Reading an antibody interface one round at a time: single-stranded DNA-binding protein

The target is single-stranded DNA-binding protein (possibly one domain of it): MANVKDLLNKYSNGGVKFDYDNEKERDYIKLGELDMSKTYPIEALFINTKGKFGDQGVIISGDYIVNLPNHLTEMIEDMRKDEEMVDAINQRLFDFEIYEFESKKYNRKSHSINLVPSEKTKQEVEPESEKSR
The binder is an antibody Fv, heavy and light chains each numbered sequentially from 1, and it starts as: VH: QVHLVQSGAEVKKPGASVKVSCKASGYTYTYYLIHWVRQAPGQRLEWMGWININGDLARYSQKFQDRVTITRDTSASTAYMELSSLRSEDTAVYYCALHGGFFNWIPLGIWGQGTMVTVSS VL: DIVMTQSPDSLAVSLGERATINCKSSQNLYLSFFRKNGLAWYQQKPGQPPKLLFYWASTRASGVPDRFSGSGSGTDFTLTISSLQAEDVAVYYCHQYSSSLHTFGGGTKVEIK

The predicted pose of the binder on its target:
Amino acid sequence: MANVKDLLNKYSNGGVKFDYDNEKERDYIKLGELDMSKTYPIEALFINTKGKFGDQGVIISGDYIVNLPNHLTEMIEDMRKDEEMVDAINQRLFDFEIYEFESKKYNRKSHSINLVPSEKTKQEVEPESEKSR
Amino acid sequence: QVHLVQSGAEVKKPGASVKVSCKASGYTYTYYLIHWVRQAPGQRLEWMGWININGDLARYSQKFQDRVTITRDTSASTAYMELSSLRSEDTAVYYCALHGGFFNWIPLGIWGQGTMVTVSS
Amino acid sequence: DIVMTQSPDSLAVSLGERATINCKSSQNLYLSFFRKNGLAWYQQKPGQPPKLLFYWASTRASGVPDRFSGSGSGTDFTLTISSLQAEDVAVYYCHQYSSSLHTFGGGTKVEIK
């Protein structure tokens, strides 16, 4: 268990402000350890600059501090730089879902995420004929 | 169905300011940005800026940032664009617009009817 | 700022013939977190506000006829009208929304030859 307030010397702040409880105690978890049949809220995004294998993306999600695989670090950096994305996250418009794929580079199963509408947003979204994921 | 209704046409002298309103009705979205886009007669569309749902974050085109202020009154579902130090070159139709669906990334699917602003001496 | 350049400025096409409109951005429009390009197309007829045709470069907006198609990625994008009809006479604009600071192309006027 840890709270984010005590970890800010490890996490890039970069002047980006997320609206979340940084004093809440949360469990560390790896992305691949989460239940793939569920979606999870996105409350904040960080880059852990003290990672053993370089910079590592981190998602703050409910009771969890979610450590991401290295291949997602650039995605998290890009999201943090996008002011519209940061505002949308603070409005709780996004959840994430997890999928597994065969990594040919490492000859093993690996995990990634898709951004999905939160339950709040799904109930209020204007109908469209097709949405790409 | 979301509709955007803008205030009426305005005639102004050089050096004055104009404030155009944009009232949204039929809201069902949890999140949206309101954008302002102008078009001088016979000219291209020019993006001016946007403001978020809470009215606490706005971003402006570099061309207009010195003279434009975008605000909103969330209790009245109304956004405002104020352009100061008007010049004859500011004669244009001013549109408000918002994204038409999930995320800001279904852009500008809903447009107001436009407000003609004429600047003449 | 991301500069959007459309070509041609104007285009005259016979009824039933193909119209092709190009849009080039000064920067890559790919958004990694959506795996899509932040590029939209609009149609504008005289005295009317613009109408959204495509977003994500190739995703058709509701009510847009099948003869319209959007394509491209990165910095190069194309709007195609496979068989021009009279109601397609308009000015067409591309628009990037990959940056929080949006920009429009200069427009392409499509006319009947």
Every structure and every binding effect below is computed, not measured, and any of them could be wrong.

What happens with heavy Tyr31→Phe + light Phe34→Pro? The running best is, for now, the starting design. In its CDR-H1, Tyr31 hydrogen-bonds to target Asp87 and packs against Asp87, Ala88, Gln91 and Leu93. In CDR-L1, Phe34 sits against target Met85 and Phe94. The pair is predicted to be strongly deleterious, so the starting design stays. The mutant's placement is too uncertain to read new contacts from. Proline gives up a broad aromatic ring and phenylalanine gives up tyrosine's hydroxyl; either loss may contribute, and this round cannot separate them.

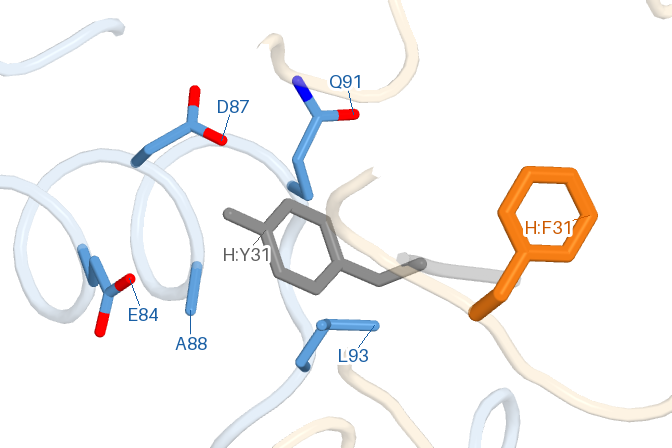
Heavy Tyr31→Phe laid onto the earlier design's pose, with the old side chain gray, the new one orange and target residues, including Asp87, Gln91 and Leu93, blue. Dashes in these pictures mark polar contacts in a single prediction; the text counts only contacts that most of the models share.

Can heavy Phe102→Tyr, a mutation that keeps the ring and adds a hydroxyl, serve in CDR-H3? The phenylalanine rests on target Pro117 and Thr121. The change is predicted to diminish binding, and the running best is unchanged. No reliable pose comes with it, so the contacts cannot show why. A likely reason is that the added polar group suits this largely nonpolar contact poorly.

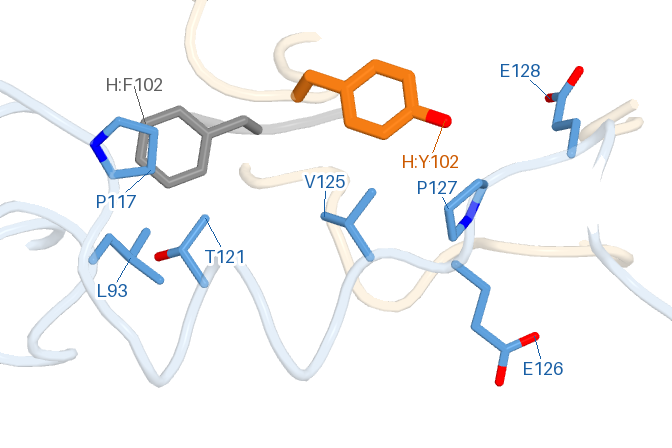
Heavy Phe102→Tyr, near target Pro117, Thr121 and Val125.

How does the light chain respond to Ser32→Val + Tyr55→Ser? Ser32, in CDR-L1, hydrogen-bonds to target Asp78. Tyr55, in the framework, only grazes Glu130. Together the mutations are predicted to be strongly deleterious, and they are dropped. Again the model settles on no dependable arrangement. Valine's side chain cannot hydrogen-bond as serine's does, which is one possible cost, but the round does not show which mutation matters more.

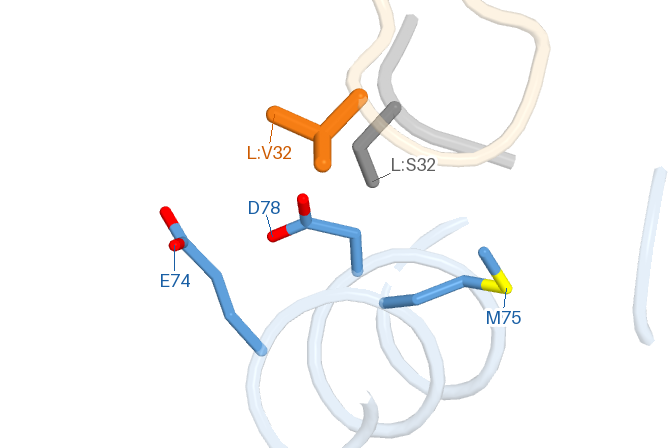
Light Ser32→Val laid onto the earlier design's pose, near target Glu74, Met75 and Asp78.

What do heavy Tyr29→Ile + Asn54→Phe do at the edge of the interface? Tyr29, in CDR-H1, is only marginally in touch with target Glu124 and Glu126; Asn54, in CDR-H2, has an equally faint contact with Gln91. The prediction is a large loss of binding, and the starting design remains the running best. With no confident placement, the new contacts are unknown. Both mutations put nonpolar side chains beside charged or polar target residues, a plausible mismatch, though neither can be blamed alone.

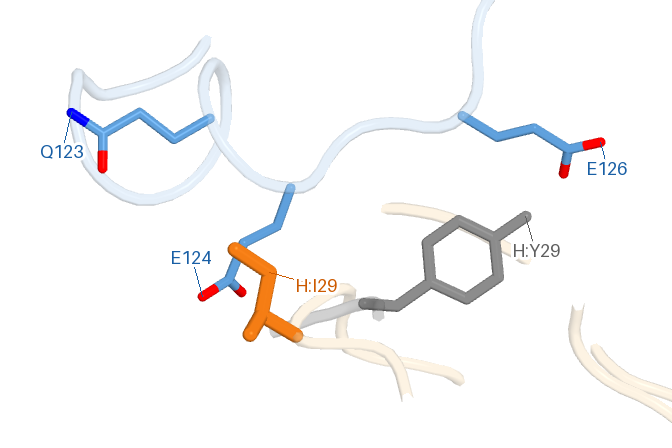
Heavy Tyr29→Ile laid onto the earlier design's pose, near target Gln123, Glu124 and Glu126.

What does heavy Leu57→Lys change in CDR-H2? The leucine lies loosely near two acidic target residues, Glu83 and Asp87. This mutation is predicted to be beneficial, and it is carried forward. Lys57 now forms a salt bridge with Glu83. Nearby, heavy Asn54 gains a hydrogen bond to Gln91, while heavy Trp50 loses its own to Glu84. The likely reason is simple charge pairing: a positive side chain suits this acidic patch better than a greasy one.

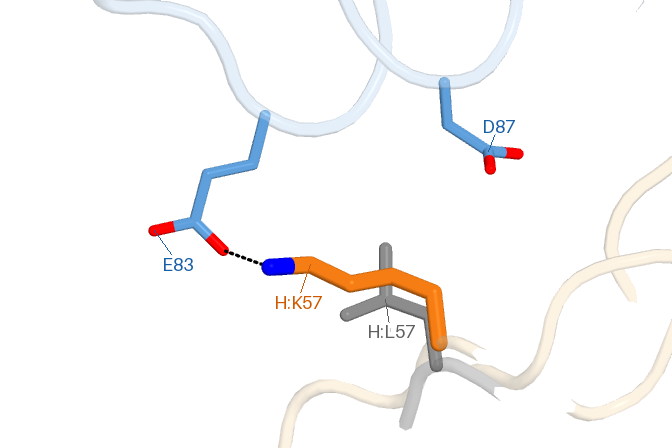
Heavy Leu57→Lys, near target Glu83 and Asp87.

With Lys57 in place, what does heavy Asn104→Arg do? Asn104 is in CDR-H3 and has no lasting contact with the target. The mutation is predicted to boost binding, so the running best now holds both Lys57 and Arg104. The arginine makes salt bridges with target Asp82 and Glu84 and lies against Glu84. The pose shifts too: heavy Phe102 reaches Phe94 and heavy Phe103 reaches Glu84 and Met85, while heavy Trp105 leaves Ala88 and Leu93. Opposite charges probably explain much of the gain.

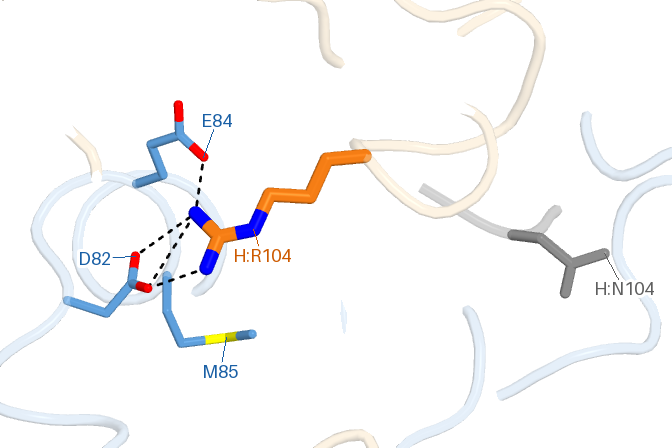
Heavy Asn104→Arg, with the old binder laid onto the new pose, near target Asp82, Glu84 and Met85.

Does heavy Asn54→Lys + light Ser100→Ala help or hurt? Asn54 hydrogen-bonds to target Gln91. Ser100, in CDR-L3, hydrogen-bonds to Asp82 and to the backbone of Glu83 and Glu84. The pair is predicted to be deleterious, and neither mutation is kept. Lys54 finds no stable partner, and Ala100 merely packs against Glu84. Heavy Tyr31 also comes off Asp87 as the pose moves. Alanine has no hydroxyl with which to keep serine's hydrogen bonds, a likely part of the cost, but the two effects remain tangled.

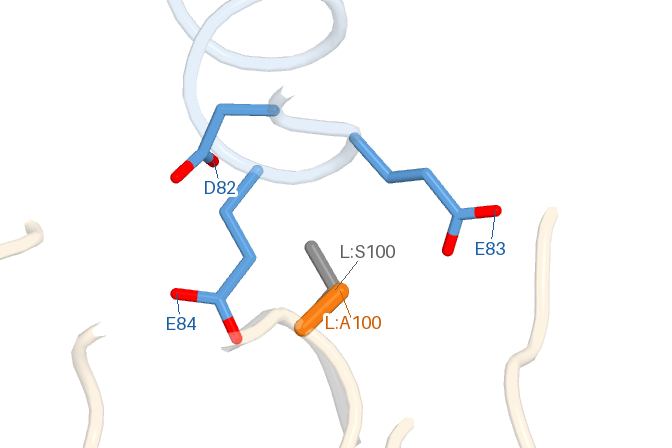
Light Ser100→Ala, near target Asp82, Glu83 and Glu84.

What if light Tyr55→Trp puts a larger ring in the framework? In the running best, Tyr55 makes no steady contact with the target. The mutation is predicted to be neutral and is not adopted. Trp55 does not settle on the target either. Elsewhere the pose trades contacts: heavy Lys57 bridges to Glu83 and heavy Trp105 packs against Glu84, while heavy Tyr31 loses its hydrogen bond to Asp87. With no direct contact before or after, little change is unsurprising.

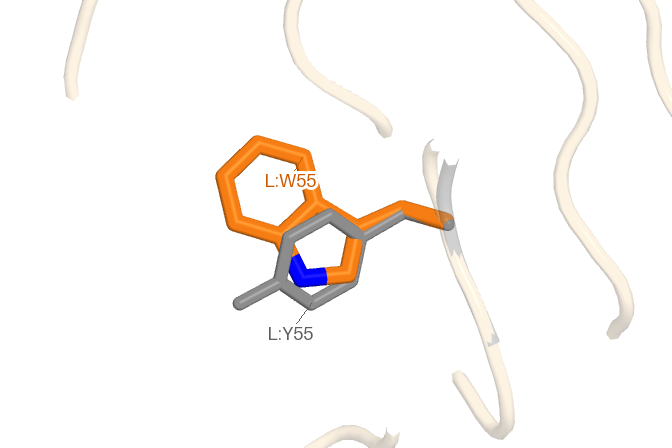
Light Tyr55→Trp, with the old binder laid onto the new pose and no target residue close enough to be drawn.

And at the same site, what does light Tyr55→Arg do? The starting point is the same: a tyrosine without a firm hold on the target. This time the mutation is predicted to diminish binding, and the running best stands. Arg55 finds no steady partner. Heavy Phe102 loses its packing on Phe94 and heavy Phe103 its packing on Glu84, although heavy Trp105 gains Glu84. These shifts may matter, but the contacts do not clearly explain the result.

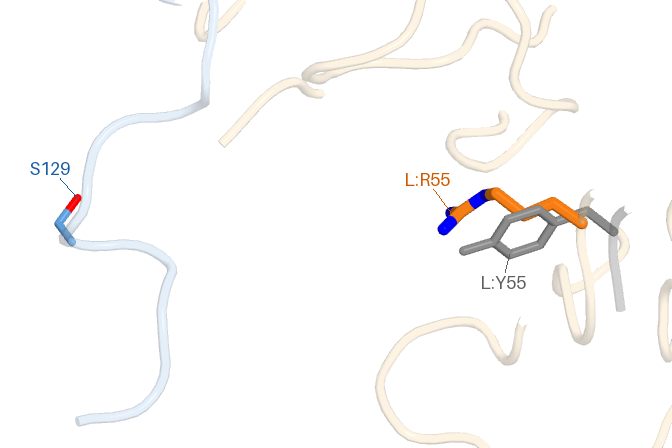
Light Tyr55→Arg, near target Ser129.

How do light Phe34→Asp + Thr59→Tyr balance out? Phe34 packs against target Met85, Phe94 and Leu115; Thr59, in CDR-L2, just reaches Ser132. Together they are predicted to be neutral, and the running best keeps its original residues. Asp34 scarcely meets Met85, whereas Tyr59 hydrogen-bonds to Glu128 and packs against Glu128 and Lys131. The tyrosine's new contacts may offset the lost nonpolar packing, but that is a guess, because neither mutation is tested alone here.

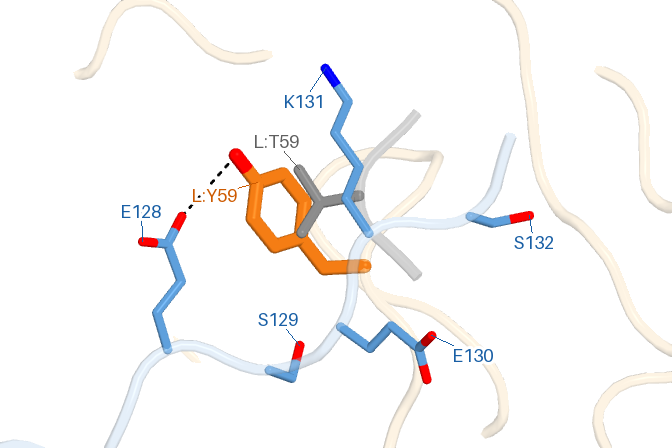
Light Thr59→Tyr, near target Glu128, Lys131 and Ser132.

Can branched aliphatic side chains replace two rings, in heavy Phe102→Ile + light Phe33→Leu? Phe102 now packs against target Leu93, Phe94, Pro117 and Val125. Phe33, in CDR-L1, is surrounded by Met75, Asp78, Met79, Asp82, Met85 and Leu115. The round is predicted to be strongly deleterious, and both phenylalanines stay. No trustworthy pose emerges. Isoleucine and leucine are nonpolar but lack a flat aromatic face, which probably costs packing; how the loss divides between them is unknown.

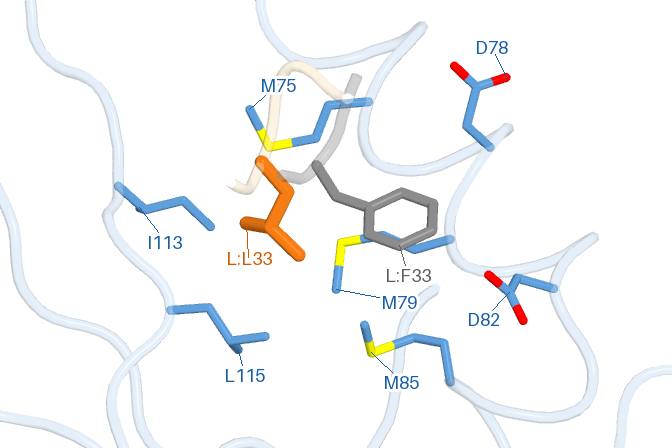
Light Phe33→Leu, near target Met75, Met79, Met85 and Leu115.

What do heavy Gly101→Asn + Ile106→Ser do within CDR-H3? Neither original residue has a steady contact with the target. The pair is predicted to be beneficial, and both mutations join Lys57 and Arg104 in the running best. Yet Asn101 only skims Pro117, and Ser106 touches nothing lasting. The wider pose shifts: heavy Arg59 forms a salt bridge with Glu84 and heavy Trp105 packs on Glu84 and Ala88, while heavy Tyr31 loses its hydrogen bond to and packing on Asp87. The direct contacts do not explain the gain, and neither mutation can claim it.

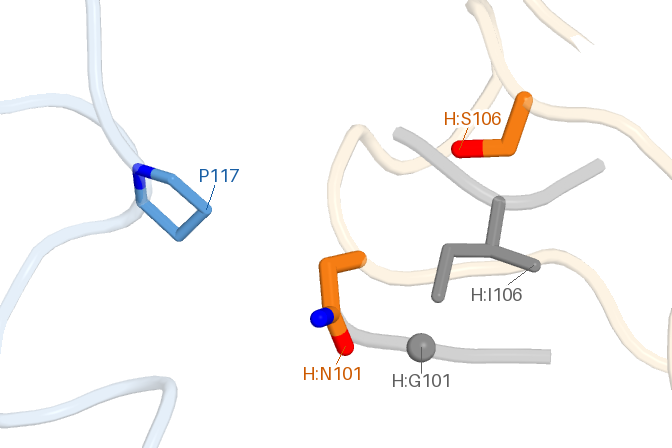
Heavy Gly101→Asn + Ile106→Ser, with the old binder laid onto the new pose, near target Pro117.

What about heavy Leu33→Tyr + Gly55→Ser, in CDR-H1 and CDR-H2? In the running best, neither residue holds the target steadily. The combination is predicted to be deleterious and goes no further. Tyr33 still finds no firm contact, and Ser55 only brushes Gln91. Heavy Trp50 gains packing on Glu84 and heavy Arg59 a salt bridge with Glu83, but heavy Tyr31 loses Gln91, heavy Phe103 loses Leu93 and heavy Trp105 loses Ala88. That lost packing may outweigh the gains; the mutations' separate shares are unknown.

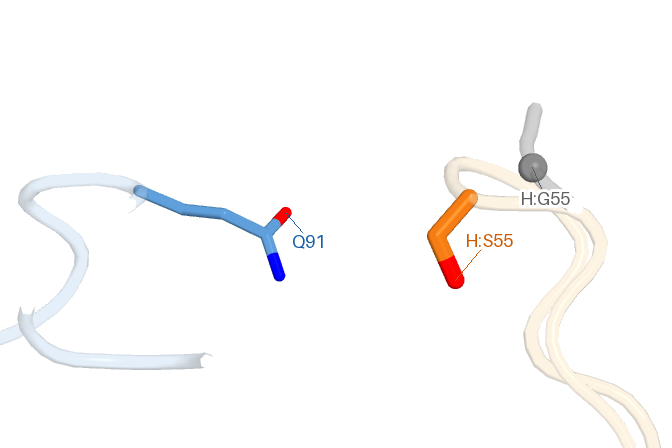
Heavy Gly55→Ser, near target Gln91.

Is light Arg35→Lys a fair exchange of one positive side chain for another? In CDR-L1, Arg35 hydrogen-bonds to target Tyr99, Ser112, Asn114 and the backbone of Ile113, and also packs on Tyr99. The mutation is predicted to be neutral, so arginine stays. Lys35 keeps the hydrogen bonds to Asn114 and the Ile113 backbone but loses the others. Keeping the charge and part of the polar network may be enough here.

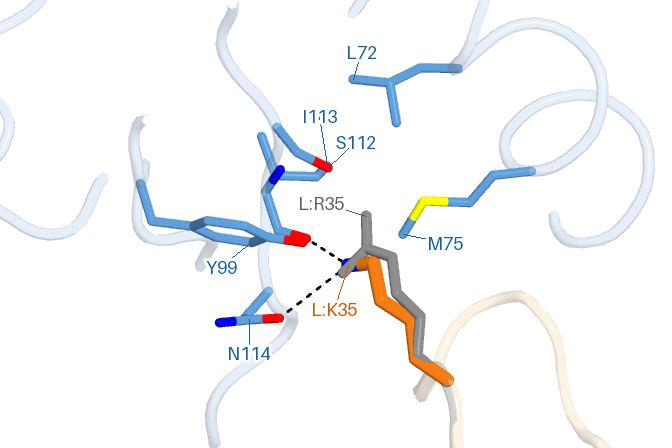
Light Arg35→Lys, near target Tyr99, Ser112, Ile113 and Asn114.

What follows from heavy Phe103→Gln + light Ser32→Leu? Phe103, in CDR-H3, packs on target Leu93, Phe94 and Thr121, and Ser32 hydrogen-bonds to Asp78. The predicted effect is neutral, and the running best does not change. Gln103 still packs on Leu93 and Phe94. Leu32 gives up the hydrogen bond but packs against Glu74, Met75 and Asp78. This retained and replaced packing may balance the losses, though the pair could also hide opposing effects.

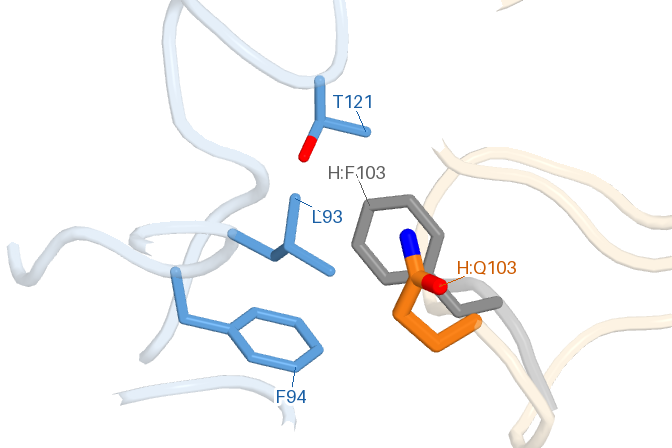
Heavy Phe103→Gln, near target Leu93, Phe94 and Thr121.

Does the side chain matter at heavy Thr30→Gly? In the running best, this CDR-H1 threonine barely meets target Lys120. Removing its side chain is predicted to make no real difference, and threonine is retained. Gly30 makes no steady contact, and light Arg35 loses its hydrogen bond to Ser112 as the pose shifts. The original side chain probably had little to lose.

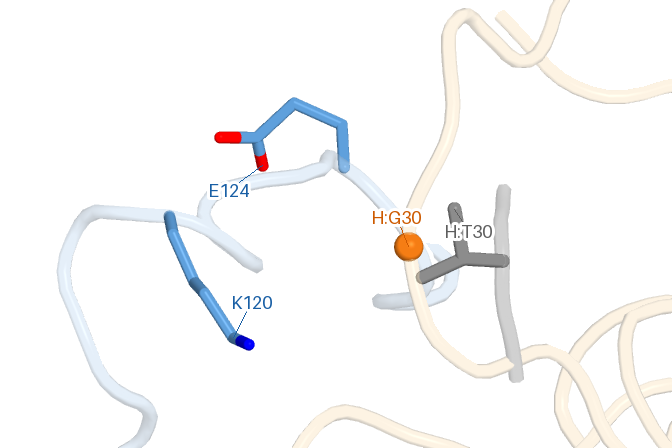
Heavy Thr30→Gly, near target Lys120 and Glu124.

What does light Phe34→Val do by itself? The phenylalanine packs on target Met85, Phe94 and Leu115. Valine is predicted to be deleterious, so Phe34 stays. Val34 has no steady contact. Heavy Phe102 moves onto Leu115 and heavy Phe103 onto Glu84 and Ala88, but heavy Trp105 leaves Ala88 and light Phe33 leaves Asp78. Valine is nonpolar but smaller and without a ring, so it probably fills this site less well.

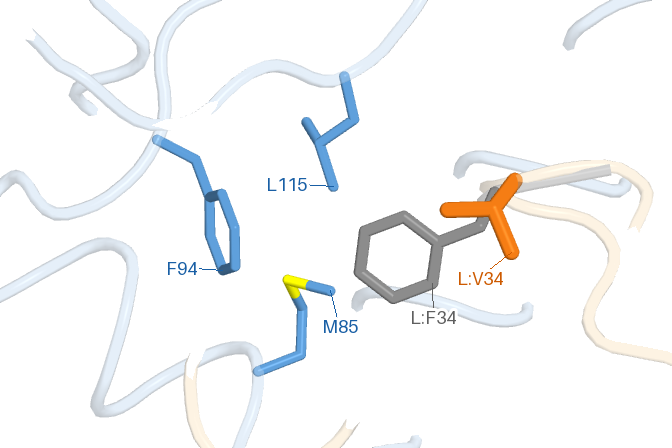
Light Phe34→Val, near target Met85, Phe94 and Leu115.

The overall best is therefore the starting design with heavy Leu57→Lys, Asn104→Arg, Gly101→Asn and Ile106→Ser. Its binding is predicted to be far better than the start's, with a confidently modelled interface: VH: QVHLVQSGAEVKKPGASVKVSCKASGYTYTYYLIHWVRQAPGQRLEWMGWININGDKARYSQKFQDRVTITRDTSASTAYMELSSLRSEDTAVYYCALHGNFFRWSPLGIWGQGTMVTVSS VL: DIVMTQSPDSLAVSLGERATINCKSSQNLYLSFFRKNGLAWYQQKPGQPPKLLFYWASTRASGVPDRFSGSGSGTDFTLTISSLQAEDVAVYYCHQYSSSLHTFGGGTKVEIK

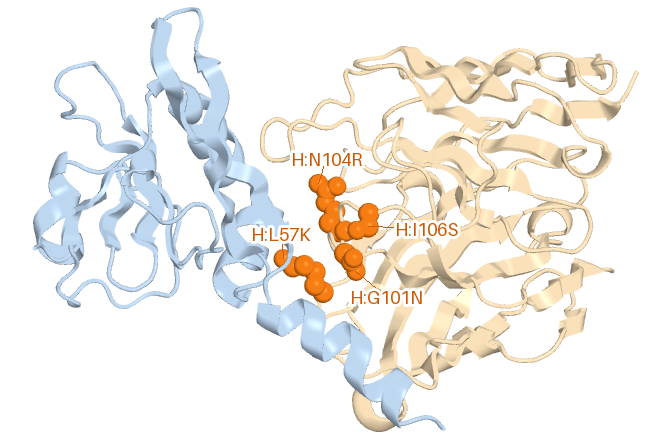
The whole final complex, with the target pale blue, the binder pale orange and the side chains that differ from the start shown as orange spheres.

What does this target want from a binder? The predictions favor two kinds of chemistry side by side. The first is aromatic packing on the nonpolar surface around target Met85, Phe94, Leu115 and Pro117. Heavy Phe102 and light Phe34 carry much of it: tyrosine at the first and valine at the second are each predicted to be harmful alone. Light Phe33 also looks worth keeping, although its only test came with another mutation. Heavy Trp105 packs here too, but was never varied. Heavy Phe103 may be more tolerant, since glutamine was neutral alongside a second change.

The second is positive charge facing the acidic patch of Asp82, Glu83, Glu84 and Asp87. Heavy Lys57 and Arg104 are each predicted to help alone, and in the final model they pair with Asp87 and Glu84. Heavy Arg59 also bridges to Glu84, though it was not tested. Charge needs a partner within reach: light Arg55 found none and is predicted to hurt, as is heavy Lys54 in its paired round.

Around these, light position 35 favors a positive side chain that can hydrogen-bond, with lysine about as good as arginine. Light Ser32 and Ser100 offer useful polar contacts, but their importance is unsettled because they changed only in pairs. Heavy Thr30 appears free to vary. Heavy Asn101 and Ser106 are favored as a pair, for reasons the contacts leave open.

The predictions advise against shrinking or adding polarity to the key rings, placing greasy side chains beside acidic residues, and adding charge where nothing can answer it.